# Designing a minibinder against a Thermus hydrolase

The target is a hydrolase from Thermus.

Target sequence: MDGLRHEAYTLTTLGLLTLPLLSAQEVHLAASFLTGGTIGTLLLSPDLDVPESRASRRWGPLSILWAPYRMLHPHRGASHSYFYGPFSRLIYAGMLLLGGAVLLGHGSWFLEAMREVAREGHRELLSALGGYLFSQWAHLWQDGIRPWRKRGGKWVFNRLWR

Starting binder: ELSKFLLLLSRKLQTKVANKVIKKAKEKKEKSKDDKEEKKKLEKKIESVQVLLNIHTGAVKIALQ

Computed backbone of the complex, before any changes:
């Protein structure tokens, strides 16, 4: 499935999932969910493991910052897992943001902002994480990658971490 | 192909639902003229819905480029 189809289907389902949240009058949660999902679809995609993907191209010159991540994560390996892939990208992106903030002389501001978000915006943070994880899992689902495999009538959950 | 059509349809549907939420909030704001705090809450809600619309519209534009 090509990269445009991945993004279109994922953004479609993200948009549809905001409808129950809007109906429940949870507008901030809907916006947070969509933000996390959009970032996960367009910027922190599982396909960030190759430099020529649509997501990698959107980073422009900054895509070079992901070269160390790509060296550690060959295409369709651990980067396309249900838990390790999404969280490794999130942690790496966070380290890039912290590093950038420190280099610009705003490291303490960045850390305090993160503490405030964790303290004051935990519902929105969880919603954004949910949207992000959904975007990642939707991508994997569209790739035909399942967290399980049925072997001998038993379920084996081997794609959760690697 | 079909994926682009569904994406654009989902954007139109989200816009329609969001505009209904905005319209109802504006009507409630008119009815609560003597409650300053309720009026502020409704204004903030309208702004938040607009932000949500901008996010989805922007994401659709970026994906279709």
């Amino acid at each position: 499935m090509d990269g445009l189809r991945h993004e279109a289907y994922t953004l479609t389902t993200l948009g549809l999932l905001t409808l129950p949240l809007l109906s429940a009058q949870e507008v901030h949660l809907a916006a947070s969910f969509l933000t996390g999902g959009t970032i996960g679809t367009l910027l922190l995609s599982p396909d960030l493991d190759v430099p020529e993907s649509r997501a990698s191209r959107r980073w422009g010159p900054l895509s070079i910052l992901w070269a160390p991540y790509r060296m550690l994560h060959p295409h369709r390996g651990a980067s396309h897992s249900y838990f390790y892939g999404p969280f490794s990208r999130l942690i790496y992106a966070g380290m890039l943001l912290l590093g950038g903030a420190v280099l610009l002389g705003h490291g303490s501001w960045f850390l305090e902002a993160m503490r405030e978000v964790a303290r004051e915006g935990h519902r929105e943070l969880l919603s954004a994480l949910g949207g992000y994880l959904f975007s990642q899992w939707a991508h994997l689902w569209q790739d035909g990658i399942r967290p399980w495999r049925k072997r001998g009538g038993k379920w084996v959950f081997n794609r959760l971490w690697r | 192909e079909l994926s682009k059509f569904l994406l654009l349809l989902s954007r139109k549907l989200q816009t329609k639902v969001a505009n209904k939420v905005i319209k109802k909030a504006k009507e409630k704001k008119e009815k609560s003229k003597d409650d300053k705090e309720e009026k502020k809450k409704l204004e903030k809600k309208i702004e938040s819905v607009q932000v949500l619309l901008n996010i989805h519209t922007g994401a659709v534009k970026i994906a279709l480029q």

Every structure and outcome here comes from a computer prediction, and none from an experiment.

## Design 1: A59P

Q: Binder Ala59, in helix 2, rests against target Leu11 and Thr38. What happens with proline there?

A: Predicted affinity decreases sharply, and the model cannot place the binder with confidence. Proline lacks a backbone amide hydrogen and probably distorts the helix where it meets the target. The starting binder remains the current lead.

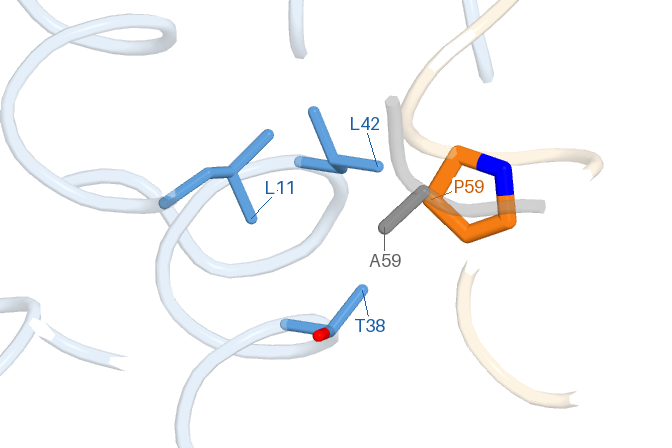
A59P beside target Leu11, Thr38 and Leu42, with the old side chain gray, the new one orange and target residues blue. Only one of the repeated predictions is pictured each time, with dashes for its possible hydrogen bonds; only those that persist from model to model count as bonds in the text.

## Design 2: I55F, I62Y, A63H

Q: In binder helix 2, Ile55 touches target Leu34, Ile62 meets target Leu42 and Arg58, and Ala63 makes a backbone hydrogen bond to target Arg54. How do aromatic rings fare at these positions?

A: The combination is computed to be unfavorable and is dropped. Binder Phe55 adds target Thr35 and Thr38, Tyr62 hydrogen-bonds to the target's Arg58 backbone, and His63 gains contacts including a hydrogen bond to target Glu7. Yet packing on target Ala8, Leu19 and Leu22 is lost elsewhere. The added bulk may unsettle the fit, though no single mutation can be blamed.

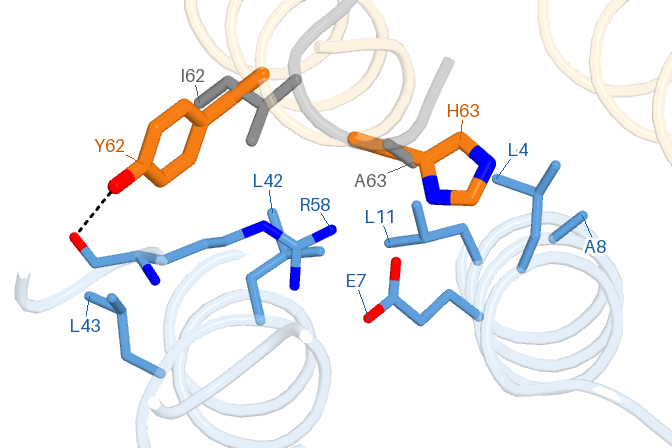
A63H and I62Y with target Leu4, Glu7, Ala8, Leu11, Leu42 and Arg58.

## Design 3: L7F

Q: Binder Leu7, in helix 1, lies against target Ala8 and Leu11, with a backbone hydrogen bond to target Thr12. What does phenylalanine do?

A: The binder is far less likely to bind, by the model, and no reliable arrangement emerges. A rigid ring probably needs more room than this spot offers. The current lead stands.

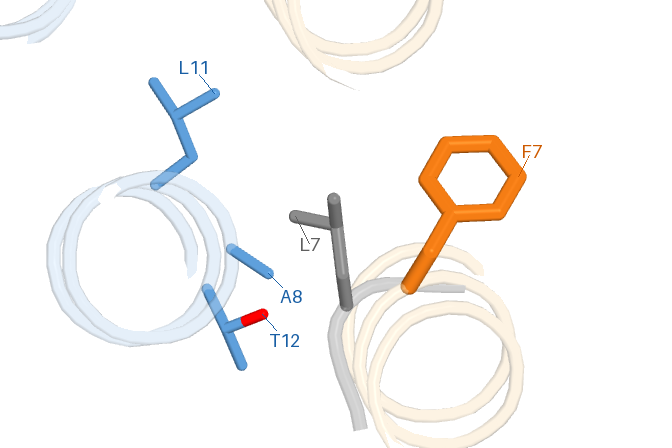
L7F next to target Ala8, Leu11 and Thr12.

## Design 4: L7A

Q: And if the same binder leucine, beside target Ala8, Leu11 and Thr12, becomes alanine?

A: Predicted affinity increases, making this the current lead. Binder Ala7 gives up the packing but retains the backbone hydrogen bond. Binder Val60 now reaches target Leu11, while binder Leu13 loses target Leu19. A small side chain may let the helices settle more comfortably.

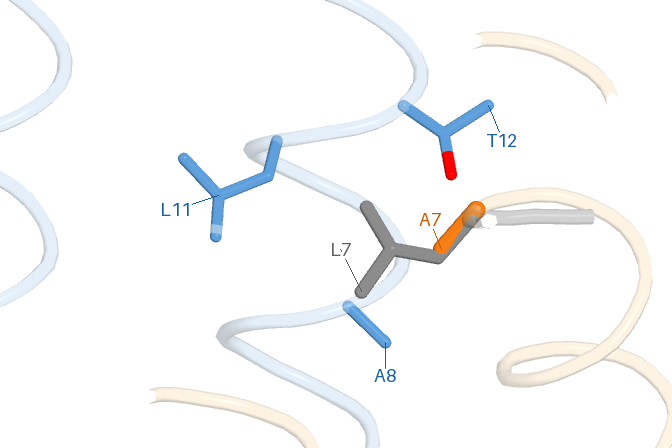
L7A next to target Ala8, Leu11 and Thr12.

## Design 5: L52I

Q: Binder Leu52, in helix 2, sits among target Leu22, Ala30, Ala31 and Leu34. Does switching to its isomer matter?

A: The mutation is computed to be strongly unfavorable and is set aside. Binder Ile52 keeps the alanines and gains target Val27 but loses both leucines, and binder Ser48 loses its hydrogen bond to target His28. Isoleucine branches nearer the backbone, which seems to fit poorly with these neighbors.

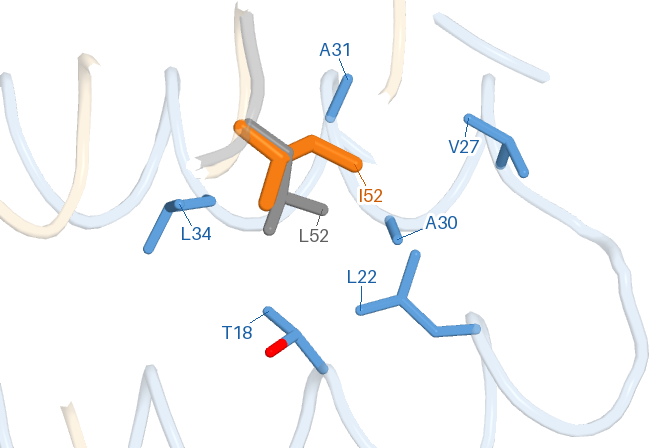
L52I among target Leu22, Val27, Ala30, Ala31 and Leu34.

## Design 6: L6N, K45E, A63D

Q: Binder Leu6 grazes target Tyr9 and Thr12, Lys45 hydrogen-bonds to target Gln25 and touches Val27, and Ala63 has its backbone bond to target Arg54. What follows from an amide and two acids?

A: Predicted affinity decreases steeply, leaving the current lead in place. With no dependable model of the complex, the cause is uncertain. Burying Asp63 near target Glu7 could be costly, but any of the mutations might contribute.

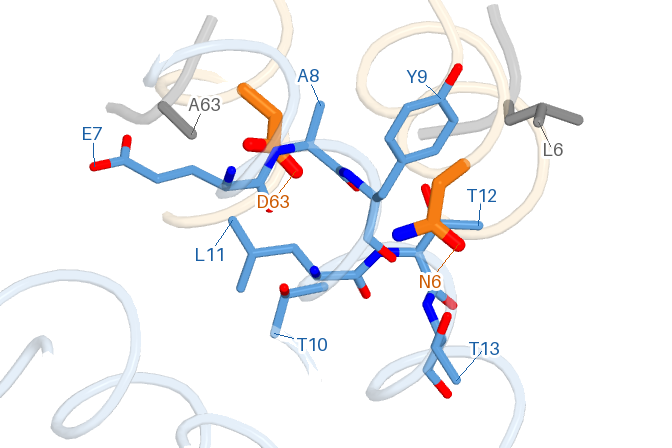
A63D and L6N laid onto the earlier design's pose, near target Glu7, Ala8, Tyr9, Leu11 and Thr12.

## Design 7: A25L, S48I, L52I

Q: Binder Ala25, in helix 1, has no consistent contact. In helix 2, Ser48 hydrogen-bonds to target His28, and Leu52 meets target Leu22, Ala30, Ala31 and Leu34. How do these mutations behave together?

A: This design is more likely to bind, by the model, and all three mutations enter the current lead. Binder Leu25 brushes target Gln25, Ile48 covers target Val27 and His28, and Ile52 sits as in design 5. Binder Lys28 replaces Lys45 in bonding to target Gln25, and binder Gln14 loses its bond to target Thr18.

Since L52I alone is predicted to hurt, its companions evidently compensate, perhaps through nonpolar packing around target Val27. Their separate contributions are unknown.

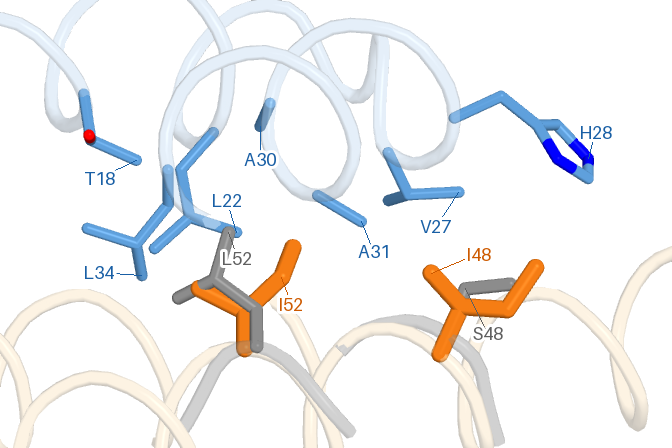
L52I and S48I with target Leu22, Val27, His28, Ala30, Ala31 and Leu34.

## Design 8: L6Y

Q: Binder Leu6, in helix 1, only skims target Tyr9 and Thr12. What about tyrosine?

A: Predicted affinity decreases greatly, so leucine stays. Binder Tyr6 packs against target Tyr9, Thr12 and Leu16 and hydrogen-bonds to Thr13. However, binder Ser3 and Lys4 let go of target Leu4, Arg5 and Tyr9, suggesting that the ring pries the helix's start away.

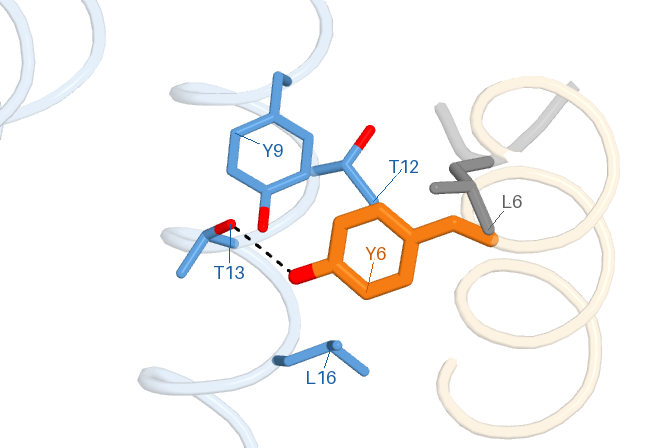
L6Y beside target Tyr9, Thr12, Thr13 and Leu16.

## Design 9: K24W

Q: Binder Lys24, in helix 1, makes glancing contact with target Gln25, a loop residue. How does tryptophan compare?

A: It is computed to be unfavorable and is not kept. The ring lies against target Gln25, but binder Lys28 loses its hydrogen bond there. Covering this polar side chain may be a poor exchange for bonding to it.

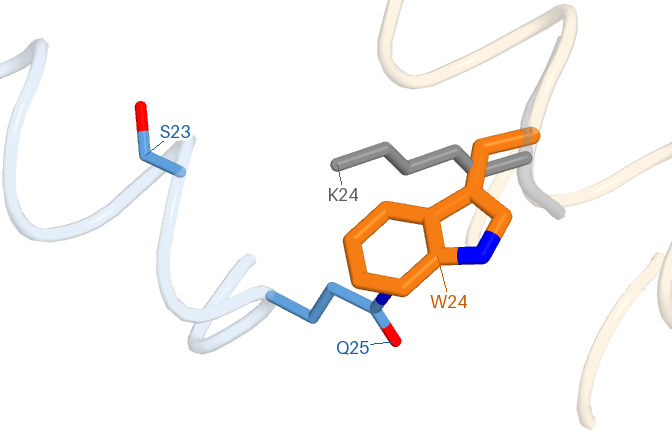
K24W near target Ser23 and Gln25.

## Design 10: V17I, I48V, I55V

Q: Binder Val17 touches target Leu19 and Leu22, Ile48 touches target Val27 and His28, and Ile55 touches target Leu34. What comes of adding or removing a carbon at each?

A: The model rates this design much less likely to bind, and the current lead holds. Binder Ile17 loses target Leu22, Val48 loses target His28, and Val55 keeps target Leu34. The binder shifts, releasing contacts with target Leu4, Arg5 and Ala8. Exact size seems to matter, though the mutations cannot be separated.

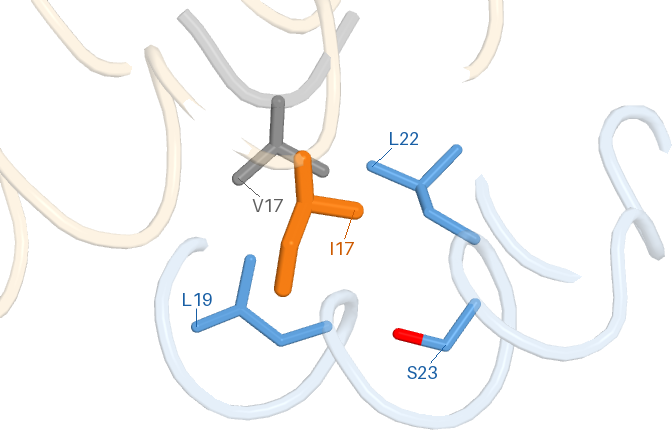
V17I beside target Leu19, Leu22 and Ser23.

## Design 11: L64E

Q: Binder Leu64, at the end of helix 2, lightly touches target Leu4 and Ala8. What does a negative charge do here?

A: Predicted affinity decreases by a wide margin, and leucine is retained. Binder Glu64 finds no lasting partner, and the binder moves, with its Ser3, Lys4 and Ala7 losing packing. The leucine may steady this end more than its light contacts suggest.

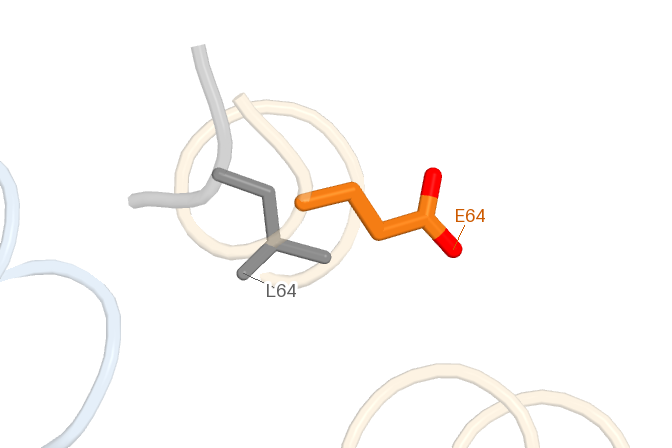
L64E with the old binder laid onto the new pose and no target residue close enough to draw.

## Design 12: K4R

Q: Binder Lys4, early in helix 1, leans on target Leu4. Does arginine make a difference?

A: Predicted affinity is essentially unchanged, so the current lead keeps lysine. Arginine makes the same contact, presumably because both residues offer a long hydrocarbon stem.

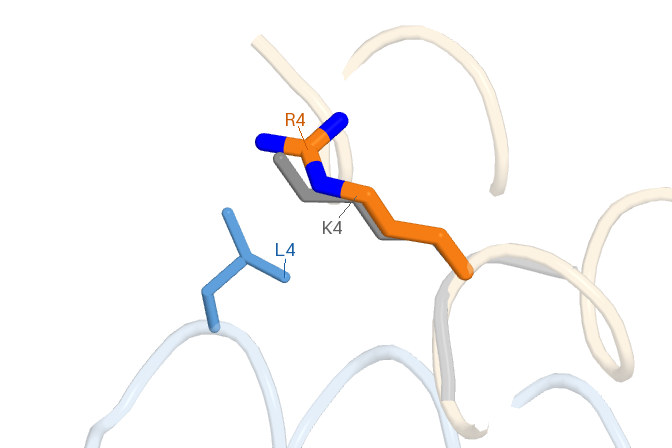
K4R against target Leu4.

## Design 13: S10G, I52V, L64K

Q: Binder Ser10 touches target Thr12, Ile52 meets target Val27, Ala30 and Ala31, and Leu64 brushes target Leu4 and Ala8. What is the combined effect of glycine, valine and lysine?

A: The set is computed to be highly unfavorable and is discarded. Binder Gly10 scarcely reaches target Thr12, Val52 trades target Val27 for Leu22, and Lys64 grazes target Arg54 instead. Glycine's tendency to loosen helices and the loss of nonpolar surface are both plausible causes.

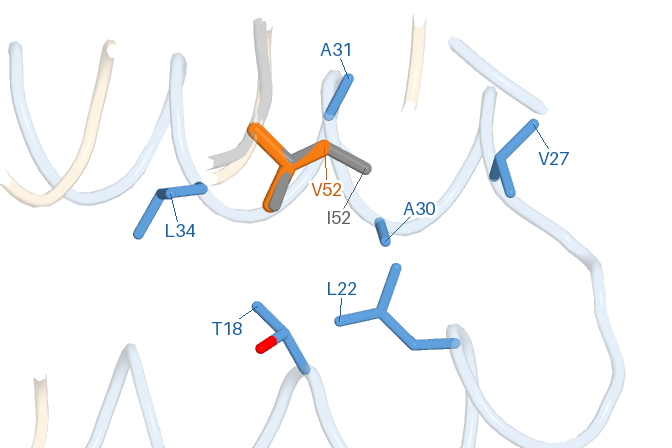
I52V among target Leu22, Val27, Ala30, Ala31 and Leu34.

## Design 14: Q14M

Q: Binder Gln14, in helix 1, now rests on target Leu19 without its earlier hydrogen bond. How does methionine fare?

A: Predicted affinity increases, and Q14M joins the current lead. Binder Met14 spreads over target Gly15, Thr18 and Leu19, while binder Ile52 gains target Leu22. A flexible nonpolar chain probably fills the space over the glycine without the cost of burying an unpaired amide.

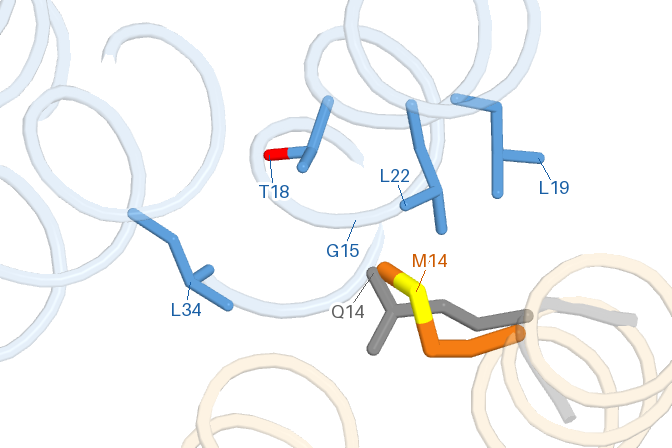
Q14M with target Gly15, Thr18, Leu19, Leu22 and Leu34.

## Design 15: L2V, L25F, I48F

Q: Binder Leu2 skims target Tyr9, Leu25 skims target Gln25, and Ile48 lies on target Val27 and His28. What do a valine and two phenylalanines bring?

A: By the model, the result is less likely to bind, and it is not adopted. Binder Val2 loses contact, Phe25 packs against target Gln25 and Val27, and Phe48 adds target Ala31. These mostly expanded contacts do not explain the decline.

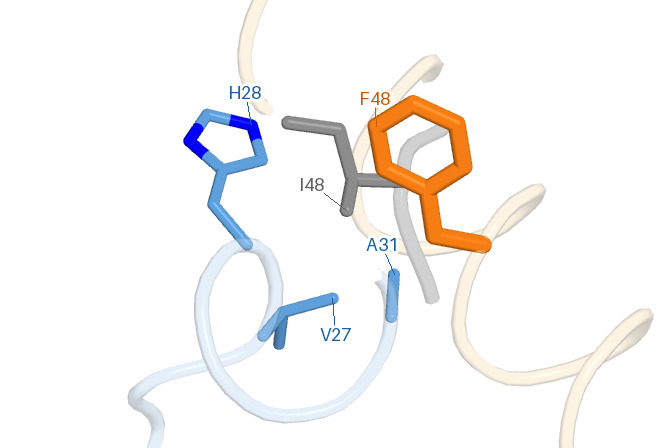
I48F beside target Val27, His28 and Ala31.

## Design 16: L64Q

Q: Binder Leu64 still sits lightly on target Leu4 and Ala8. What if its replacement is polar but uncharged?

A: Predicted affinity decreases, so Leu64 stays. Binder Gln64 only brushes target Arg54, binder Ala7 loses target Ala8, and binder Ile52 loses target Leu22. Together with the glutamate result, this suggests a preference for nonpolar character.

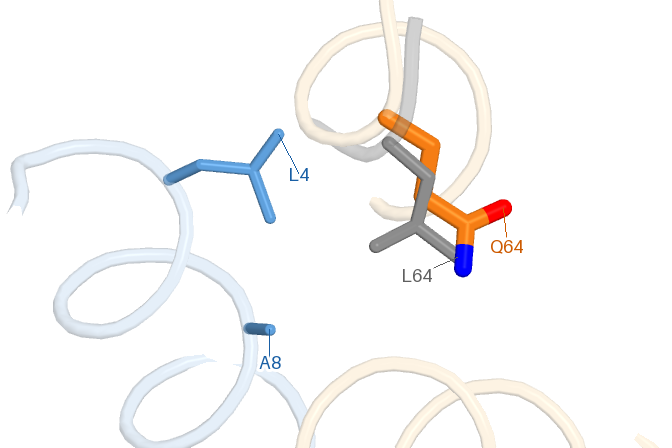
L64Q near target Leu4 and Ala8.

## Design 17: I62L

Q: Binder Ile62, late in helix 2, contacts target Leu42 and Arg58. Does moving its branch matter?

A: The mutation is computed to be about neutral, and the current lead is unchanged. Binder Leu62 keeps target Leu42 but loses Arg58, while binder Glu1 forms a salt bridge with target Arg5. Either isomer appears to supply adequate nonpolar packing.

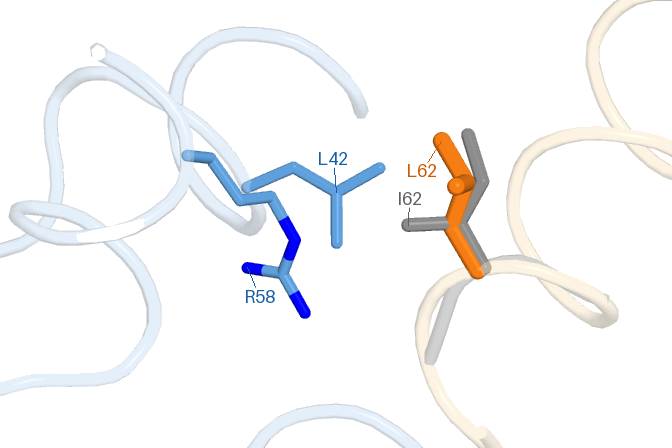
I62L beside target Leu42 and Arg58.

## Design 18: M14S, A18Y, Q65W

Q: Binder Met14 covers target Gly15, Thr18 and Leu19, Ala18 grazes target Leu22, and the terminal Gln65 grazes target Leu4 and Arg54. What happens when the bulk is redistributed?

A: The binder becomes far less likely to bind, by the model, and the mutations are dropped. Binder Ser14 and Trp65 make no stable contact. Binder Tyr18 hydrogen-bonds to target Thr18 and the Gly15 backbone and packs against Leu22, but binder Ala7 loses its contacts. Removing methionine plausibly contributes, though it is not isolated here.

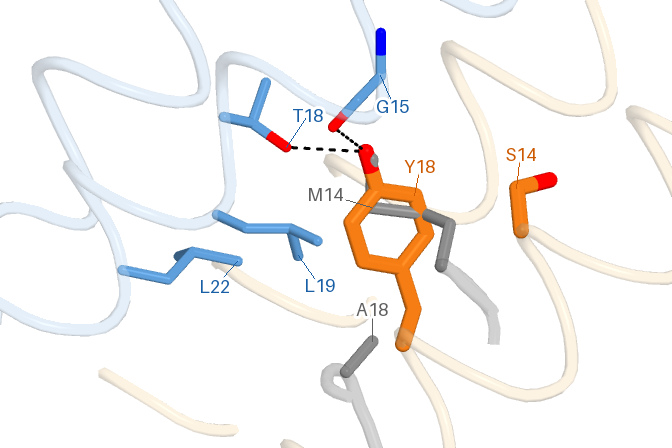
A18Y and M14S with target Gly15, Thr18, Leu19 and Leu22.

## Design 19: A59V

Q: Binder Ala59 now touches target Leu11. How does valine do in its place?

A: Predicted affinity decreases, and alanine remains. Binder Val59 adds target Ala8, but the binder shifts and its Ser3, Lys4 and Ala7 lose packing. As with proline, this close approach seems poorly suited to anything bulkier than alanine.

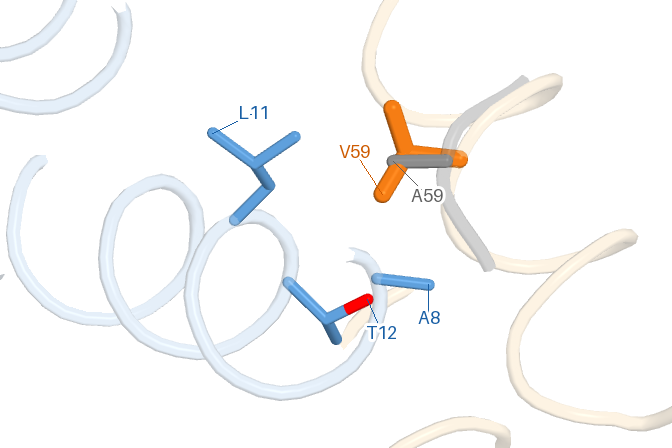
A59V with the old binder laid onto the new pose, near target Ala8, Leu11 and Thr12.

## What this target wants from a binder

The best design overall is design 14, carrying L7A, Q14M, A25L, S48I and L52I. Its predicted affinity is far above that of the starting binder, and its interface is modelled with confidence.

Final binder: ELSKFLALLSRKLMTKVANKVIKKLKEKKEKSKDDKEEKKKLEKKIEIVQVILNIHTGAVKIALQ

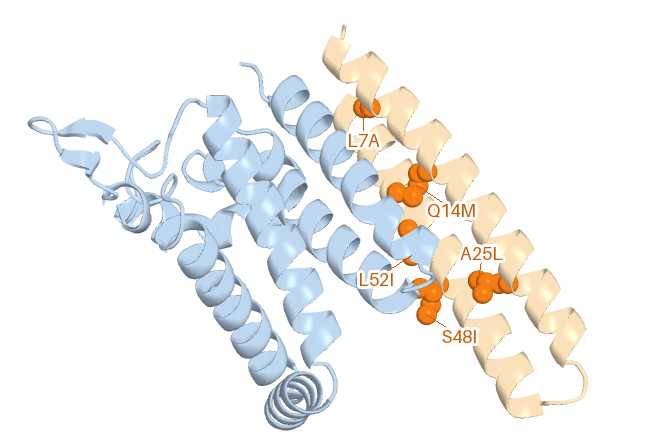
The final complex, with the target pale blue, the binder pale orange and side chains that differ from the start as orange spheres.

The predictions favor two helices presenting closely fitted, mostly nonpolar side chains. Binder positions 7 and 59 do best with alanine, near target Ala8 and Leu11. Position 14 favors methionine over target Gly15, Thr18 and Leu19, with binder Leu13, Val17 and Val21 continuing the packing along target Leu19 and Leu22.

In helix 2, binder Ile48, Val49 and Ile52 surround target Val27, although Ile52 is favored only in company with Leu25 and Ile48. Binder Ile55 and His56 meet target Leu34. Position 62 accepts either isoleucine or leucine, and position 64 prefers leucine to polar residues. Hydrogen bonds from binder Ala7, Lys28, His56 and Ala63 supplement the packing.

The predictions argue against proline at binder position 59, aromatic rings at 6, 7 and 24, and mutations that gain local contacts while pulling the start of helix 1 off the target.